# Mutational analysis of a nanobody against an OB-fold protein

The target was an OB-fold nucleic acid binding domain-containing protein from an Acidobacteriota bacterium.

Target sequence: MTVATGPGLGGVLLLGLLAGAAPAAGHHAFSAEFDADRPLRLVGTVSRTEWINPHSWIHVDVEGEDGEVVTWAIECGAPNALMRRGLNKNSVPVGTELVIDGFGAKNGSNTANARDITFPDGSQFFVGSSGIGAPYERR

Starting nanobody and initial reference, numbered sequentially: QVQLQESGGGLVQAGGSLRLSCKASGITSYFPYATWYRQAPGKERELVALILGRRSTYTVDSVKGRFTISRDNVQNTVYLEMNNLKPEDTAVYYCNAALNGVVEDYWGQGTQVTVSS

This is the structural model for those sequences.
């Protein structure tokens, strides 16, 4: 049977609909990429930020025990959600030292999902995503 | 394993000075995050000062201008310099520190500071 007009190709349209449902996979972004059982804390220096939908990103340079510096990509909530919580792109300039509390990636990469960030003056902000499967709640 | 040992506490008259030390053993580098807490009798443990990364320090308003946190990465020691001490500074002072990549903190046993009038 060719791809043309066989009854089995009615399933091709259904597959097209299933592929159209792929945008809803954003509901699984946390548990697809991050592990709630791998909590972590990072102290790093901001090297770059990205204030884009659906997630803001903060990139931090982290020094390990051996003195090697590794850049971590930190996923945060959407820009408008962070802005409602008091954060915008001007709040996190390059060179800022931060404490990041969150969760590590399942694949072991230098990527984390942030729950909270703490600034050098001790102020702390909830920066978590509203994504499905995230273990954190507002306090 | 990793252990923190506080020292430098004691009895001092109001207006006096003390320098607390928190020496780390069982590590090969520095702690990127270290904090001094204190606990007075019948009160909750409270933040006093923190050092973050290589350069950033913070002290709470009640001790700002009187207390200074610093460290010596060669000696793996964190300090709390306490000046112009007041009776309300009387507490057990605890050192807390953490390594990157884990959530586990290390705590010292505490050192008593008593400020007499």
């Amino acid at each position: 049977m060719t791809v043309a007009t066989g009854p089995g190709l009615g399933g091709v349209l259904l597959l097209g609909l299933l592929a159209g449902a792929a945008p809803a996979a954003g509901h699984h972004a946390f548990s697809a990429e991050f592990d709630a059982d791998r909590p972590l804390r990072l102290v790093g220096t901001v090297s770059r930020t990205e204030w884009i939908n659906p997630h803001s990103w903060i990139h931090v340079d982290v020094e390990g025990e051996d003195g090697e510096v590794v850049t971590w990509a930190i996923e945060c909530g959407a820009p408008n959600a962070l802005m409602r919580r008091g954060l915008n792109k001007n709040s996190v300039p390059v060179g800022t030292e931060l404490v990041i509390d969150g969760f590590g990636a399942k694949n072991g990469s230098n990527t984390a999902n942030a729950r909270d960030i703490t600034f050098p003056d001790g102020s702390q902000f909830f920066v978590g995503s509203s994504g499905i499967g995230a273990p954190y709640e507002r306090r | 394993q990793v252990q923190l040992q506080e020292s430098g506490g004691g009895l001092v008259q109001a207006g006096g000075s003390l320098r607390l030390s928190c020496k780390a053993s069982g590590i090969t580098s520095y702690f990127p995050y270290a904090t001094w807490y204190r606990q007075a009798p019948g009160k909750e443990r409270e933040l006093v000062a923190l050092i973050l990364g290589r350069r950033s320090t913070y002290t709470v308003d009640s001790v700002k201008g009187r207390f200074t946190i610093s460290r010596d990465n060669v000696q793996n020691t964190v300090y709390l310099e306490m000046n112009n001490l007041k009776p309300e500074d009387t507490a057990v002072y605890y050192c807390n520190a953490a390594l990157n990549g884990v959530v586990e903190d290390y705590w010292g046993q505490g050192t008593q500071v008593t400020v007499s009038s």

All structures and outcomes described here were computed, and none rests on a binding measurement.

## Design 1: p.Tyr33Asn

The CDR1 mutation p.Tyr33Asn was strongly disfavored by the calculation. The tyrosine had rested against target strand residues Arg41 and Val99, whereas the mutant could not be placed reliably on the target. A short, polar amide was probably a poor substitute for a broad ring over these aliphatic surfaces.

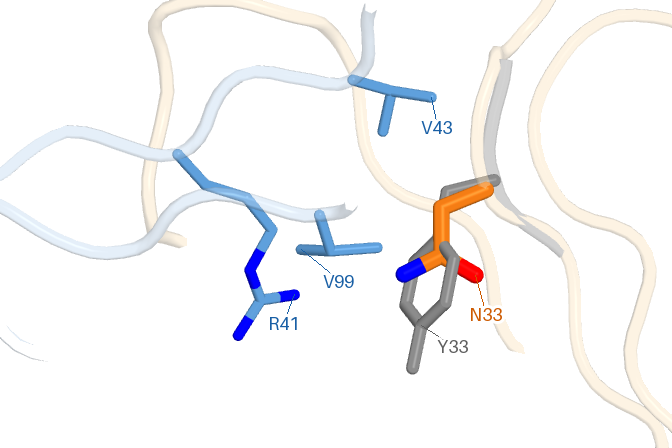
Close-up of p.Tyr33Asn, with the old side chain gray, the new one orange and target Arg41, Val43 and Val99 blue. Only one of the repeated predictions is pictured each time, with dashes for its possible hydrogen bonds; a bond that most other predictions lack is treated as absent in the text.

## Design 2: p.Gly101Tyr

In CDR3, p.Gly101Tyr gave a predicted gain and became the reference. The tyrosine kept glycine's backbone-to-backbone hydrogen bond with target Arg41 and added packing against target Leu42 and Trp72. Covering these hydrophobic side chains apparently outweighed a lost contact between binder Leu52 and target Val43.

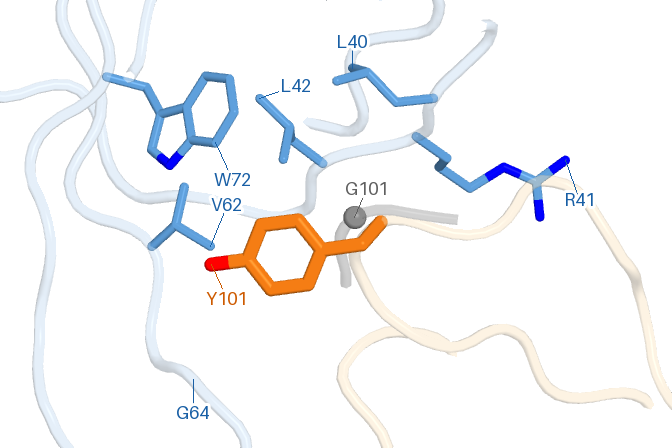
The p.Gly101Tyr site with target Arg41, Leu42, Val62 and Trp72.

## Design 3: p.Leu52Val + p.Asn100Trp

Combining p.Leu52Val in CDR2 with p.Asn100Trp in CDR3 produced a large predicted loss. The leucine had touched target Glu97, Leu98 and Val99, while the asparagine had hydrogen-bonded to the target backbone at Val43 and Glu63. No dependable complex emerged. Valine's shorter reach, the exchange of an amide for a bulky indole, or both may have been responsible.

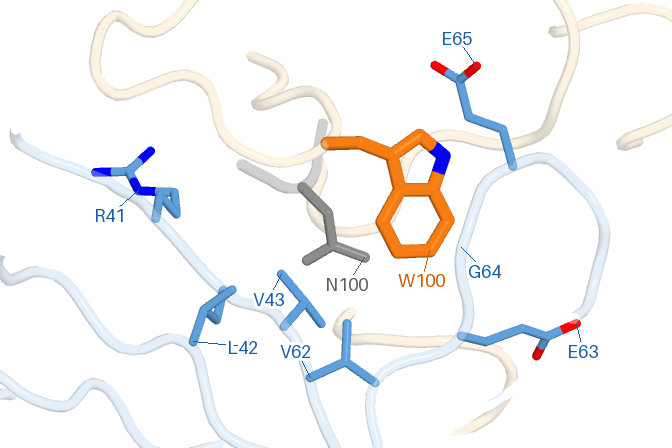
The p.Asn100Trp site with target Val43, Val62 and Glu63.

## Design 4: p.Tyr33Val + p.Ser56His

The pair p.Tyr33Val + p.Ser56His was heavily disfavored. It removed the CDR1 ring lying on target Val99, along with a CDR2 serine that had hydrogen-bonded to target Glu97 and touched Pro120. Histidine may have been too large there, but the mutant's placement was uncertain and the two effects could not be separated.

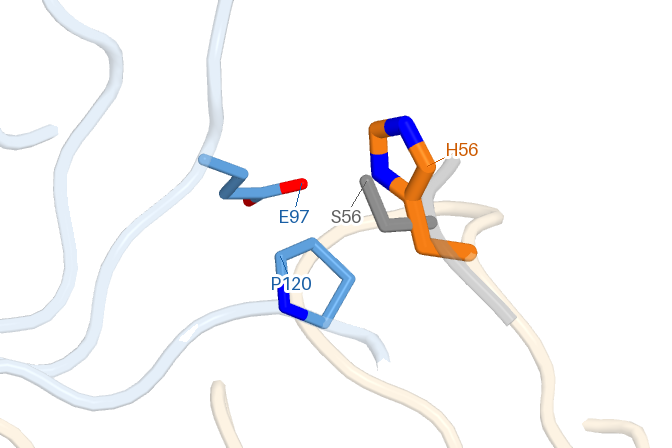
The p.Ser56His site beside target Glu97 and Pro120.

## Design 5: p.Pro32Val

On its own, p.Pro32Val caused a large predicted loss. This CDR1 proline had packed against target Val43, and no convincing binding arrangement was found without it. Since valine is also nonpolar and similar in size, proline's constraint on the loop backbone probably mattered.

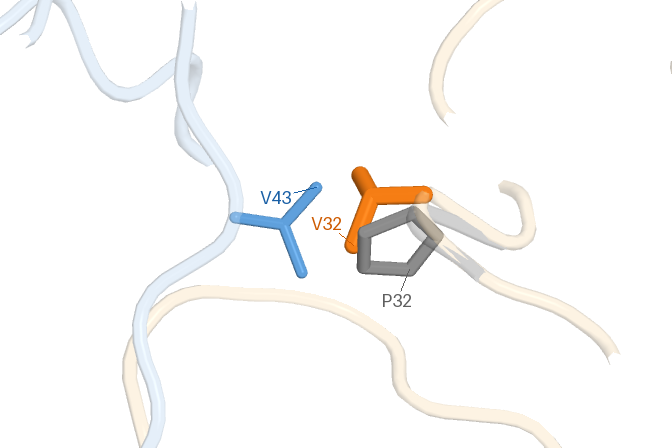
The p.Pro32Val site beside target Val43.

## Design 6: p.Asn100Arg + p.Glu104Ile

Within CDR3, p.Asn100Arg + p.Glu104Ile was strongly disfavored, leaving no trustworthy model of the interface. The glutamate had only grazed target Arg41, whereas the asparagine had bonded to the target backbone and nestled against Val43 and Val62. Losing the compact amide was therefore the likelier cause, although this was not isolated.

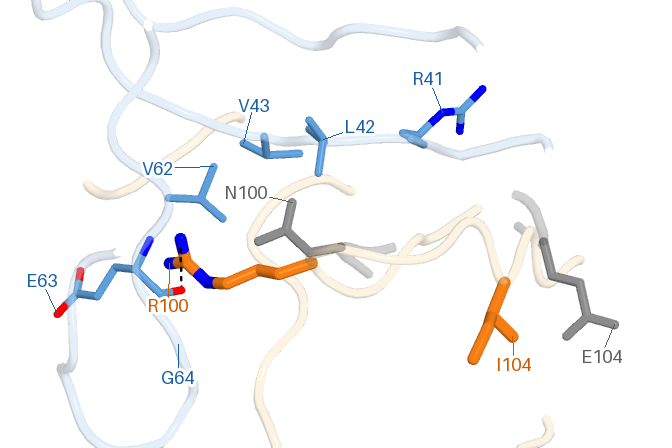
The p.Asn100Arg + p.Glu104Ile sites with target Arg41, Val43, Val62 and Glu63.

## Design 7: p.Pro32Ala + p.Arg54Ser

With p.Pro32Ala + p.Arg54Ser, the predicted loss was again large, and the binding geometry was unresolved. The CDR2 arginine had formed a salt bridge with target Glu63, which a short, neutral serine cannot reproduce. However, design 5 suggested that removing the proline from its place against target Val43 might have sufficed.

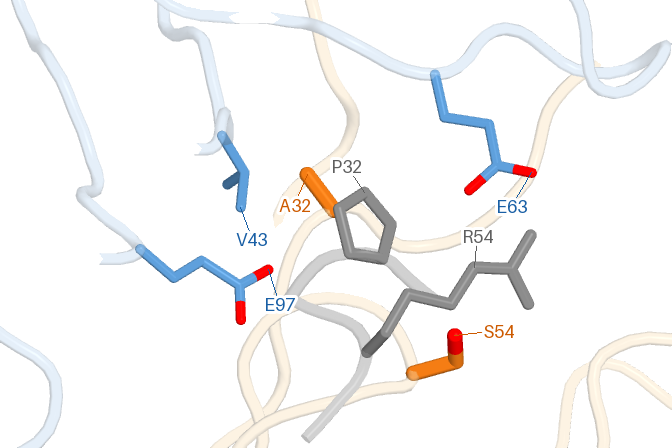
The p.Pro32Ala + p.Arg54Ser sites with target Val43, Glu63 and Glu97.

## Design 8: p.Leu50Gly + p.Tyr101Arg

The combination p.Leu50Gly + p.Tyr101Arg was sharply disfavored by the calculation, and its contacts could not be assigned reliably. Charged arginine probably suited target Leu42 and Trp72 less well than tyrosine had. The CDR2 leucine had only brushed target Pro120 and Gly122, but glycine might also have loosened the nanobody's own structure.

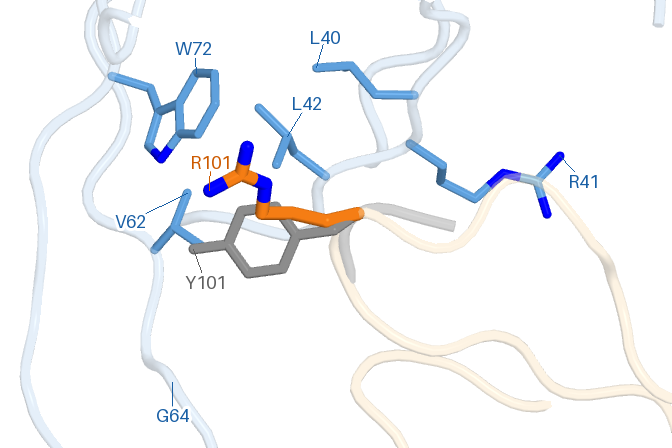
The p.Tyr101Arg site with target Arg41, Leu42 and Trp72.

## Design 9: p.Tyr33Phe + p.Val103Pro

Together, p.Tyr33Phe + p.Val103Pro were favored by the calculation, and both entered the reference. Phenylalanine stayed on target Val99, suggesting that the hydroxyl was dispensable. In CDR3, proline retained valine's contact with target Pro39 but not Leu40, while binder Asn100 lost its packing on target Val43 and its hydrogen bond to the Glu63 backbone. The contacts thus did not explain the gain, though proline may have stiffened the loop usefully.

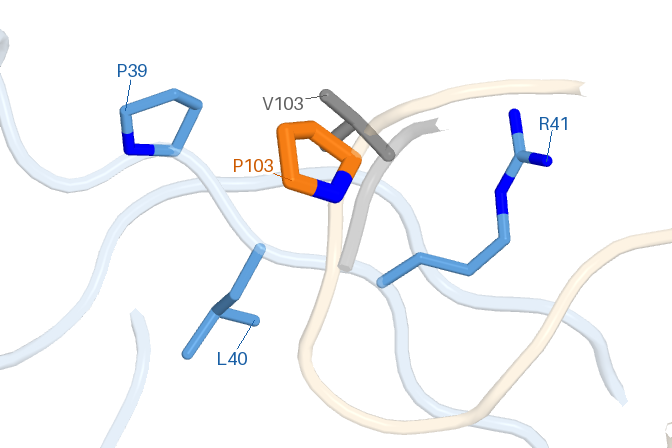
The p.Val103Pro site with target Pro39, Leu40 and Arg41.

## Design 10: p.Tyr58Phe

The CDR2 mutation p.Tyr58Phe was essentially neutral in the calculation and was not retained. Either ring lay against Asp121 in a target loop, so the hydroxyl appeared to contribute little.

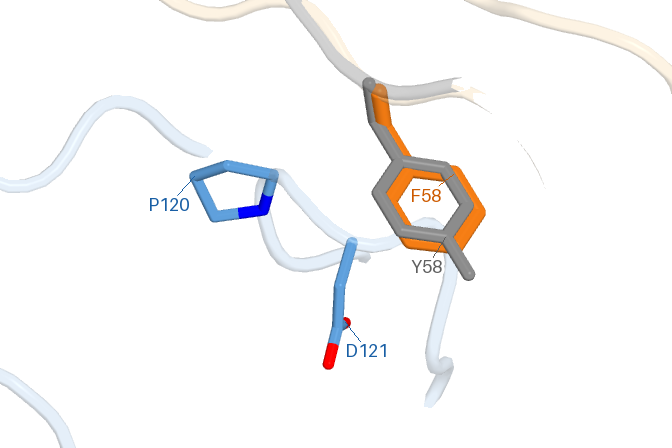
The p.Tyr58Phe site beside target Pro120 and Asp121.

## Design 11: p.Ser56Tyr + p.Pro103Trp

Introducing p.Ser56Tyr + p.Pro103Trp led to a large predicted loss, with no credible placement of the nanobody. The serine had hydrogen-bonded to target Glu97, and the proline had rested on target Pro39. Large aromatic side chains may have crowded either site.

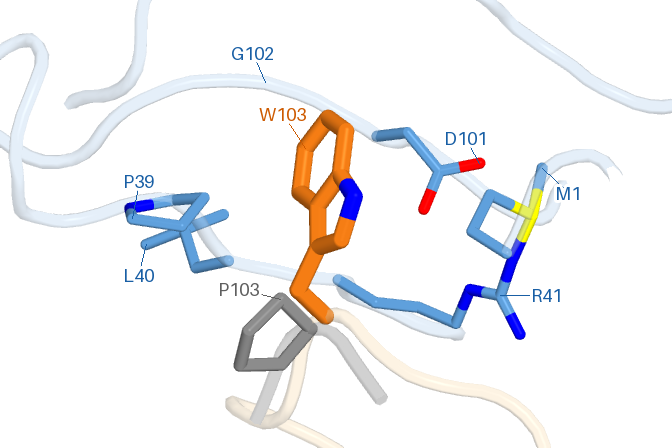
The p.Pro103Trp site with target Pro39, Leu40, Arg41 and Asp101.

## Design 12: p.Arg55Met + p.Pro103Leu

The design carrying p.Arg55Met + p.Pro103Leu was strongly disfavored. In CDR2, methionine kept the backbone hydrogen bond to target Glu97, but lost arginine's packing on that residue and its hydrogen bond to the target Gly95 backbone. Leucine touched target Arg41 as well as Pro39, while binder Ala98 lost contact with Arg41. Methionine's lack of a side-chain donor and the loss of proline's rigidity were both plausible causes.

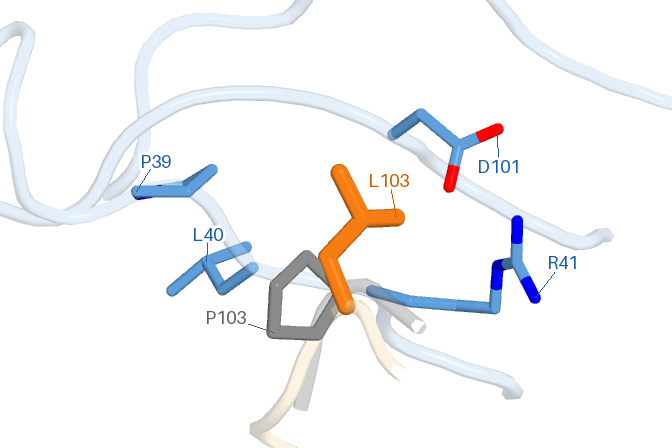
The p.Pro103Leu site with target Pro39, Leu40 and Arg41.

## Design 13: p.Phe33Ile

The single mutation p.Phe33Ile brought a large predicted loss. Isoleucine reached target Arg41 and Val43 in addition to Val99, and binder Leu52 gained contact with target Val43 and Pro120. However, binder Arg55 no longer packed against target Glu97 or bonded to it through the backbone. The flat ring may have seated the nanobody in a way that extra aliphatic contacts could not replace, consistent with the losses involving asparagine and valine here.

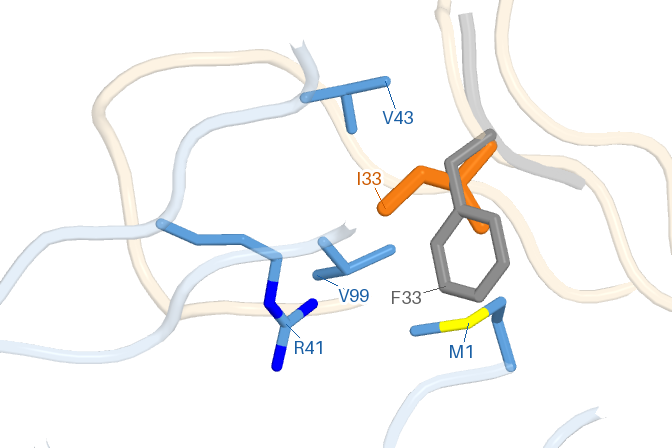
The p.Phe33Ile site with target Arg41, Val43 and Val99, the old binder superimposed on the new pose.

## Design 14: p.Ala98Val + p.Leu99Arg

The adjacent CDR3 mutations p.Ala98Val + p.Leu99Arg yielded a predicted gain and were carried into the reference. Valine preserved alanine's packing on target Arg41. Whereas leucine had scarcely reached that residue, arginine formed a salt bridge with Glu65 in a target loop. Binder Ile27 also met Glu65, binder Tyr101 gained contact with target Val62, and binder Asn100 recovered its hydrogen bond to the target Glu63 backbone. Charge pairing was a reasonable explanation, but neither mutation was examined alone.

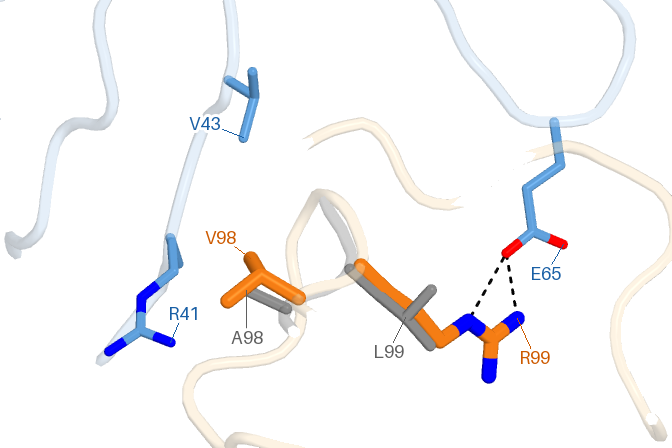
The p.Ala98Val + p.Leu99Arg sites with target Arg41, Val43 and Glu65.

## Design 15: p.Tyr58Phe

Repeated on the updated reference, p.Tyr58Phe left the prediction about the same, and tyrosine was kept. Contact with target Asp121 persisted, again suggesting little need for the hydroxyl.

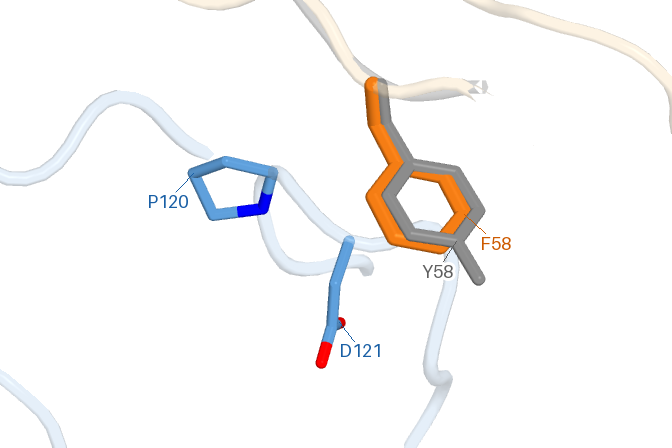
Target Pro120 and Asp121 next to the p.Tyr58Phe site.

## Design 16: p.Glu104Val

For p.Glu104Val, the calculation showed no appreciable change, and the reference stood. Both side chains merely skimmed target Arg41, which probably explains the tolerance for losing the charge. A new contact between binder Pro103 and target Leu40 brought no evident benefit.

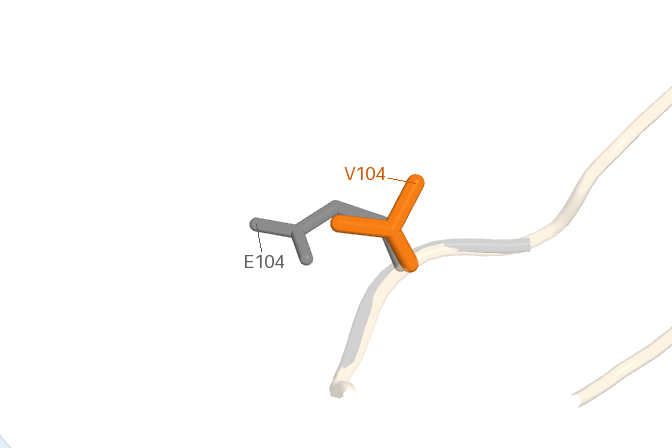
The p.Glu104Val site, with no target residue near enough to be drawn.

## Design 17: p.Arg54Lys + p.Tyr58Ile

The CDR2 pair p.Arg54Lys + p.Tyr58Ile was disfavored by the calculation. Lysine maintained the salt bridge to target Glu63 and the backbone hydrogen bond to target Glu97, and isoleucine still touched target Asp121. These unchanged contacts left the loss unexplained, and either mutation could have caused it.

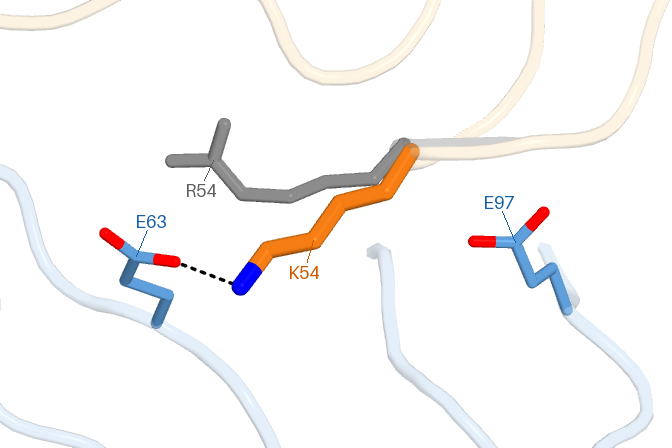
The p.Arg54Lys site with target Glu63 and Glu97.

## The final design and the target's preferences

Design 14 was the best overall, with a large predicted gain over the start. It carried p.Tyr33Phe + p.Ala98Val + p.Leu99Arg + p.Gly101Tyr + p.Val103Pro, and its interface was modelled with confidence.

Final sequence: QVQLQESGGGLVQAGGSLRLSCKASGITSYFPFATWYRQAPGKERELVALILGRRSTYTVDSVKGRFTISRDNVQNTVYLEMNNLKPEDTAVYYCNAVRNYVPEDYWGQGTQVTVSS

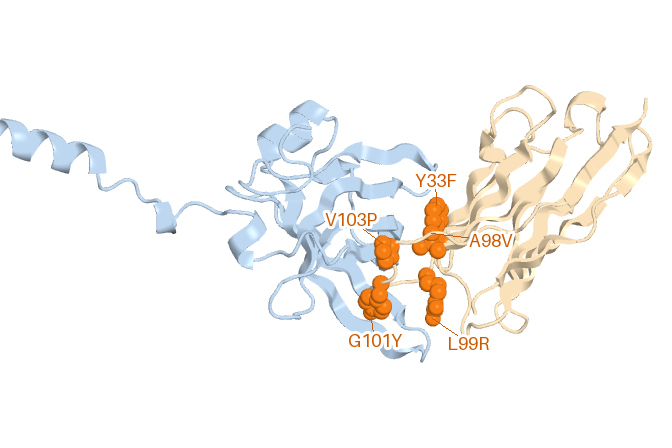
The final complex, with the target pale blue, the binder pale orange and side chains differing from the start as orange spheres.

In CDR1, the predictions favored proline at binder position 32 against target Val43 and an aromatic ring at 33 over target Val99. In CDR3, they favored tyrosine at 101, covering target Leu42, Val62 and Trp72 while bonding to the Arg41 backbone. Single mutations supported each of these preferences.

Paired mutations gave less certain guidance. The favored binder met the target's acidic residues with arginines, at 54 for Glu63, 55 for Glu97 and 99 for Glu65. It kept compact hydrogen-bonding residues, Ser56 and Asn100, and placed its nonpolar Val98 and Pro103 against target Arg41 and Pro39, respectively. Binder Leu52 covered the target strand from Glu97 to Val99. The salt bridge from binder Asp105 to target Arg41 remained untested.

The predictions argued against non-aromatic residues at binder position 33, replacement of Pro32 and, more tentatively, bulky residues at 56, 100 or 103 and a charge at 101. They were indifferent to the hydroxyl at 58 and to valine in place of glutamate at 104.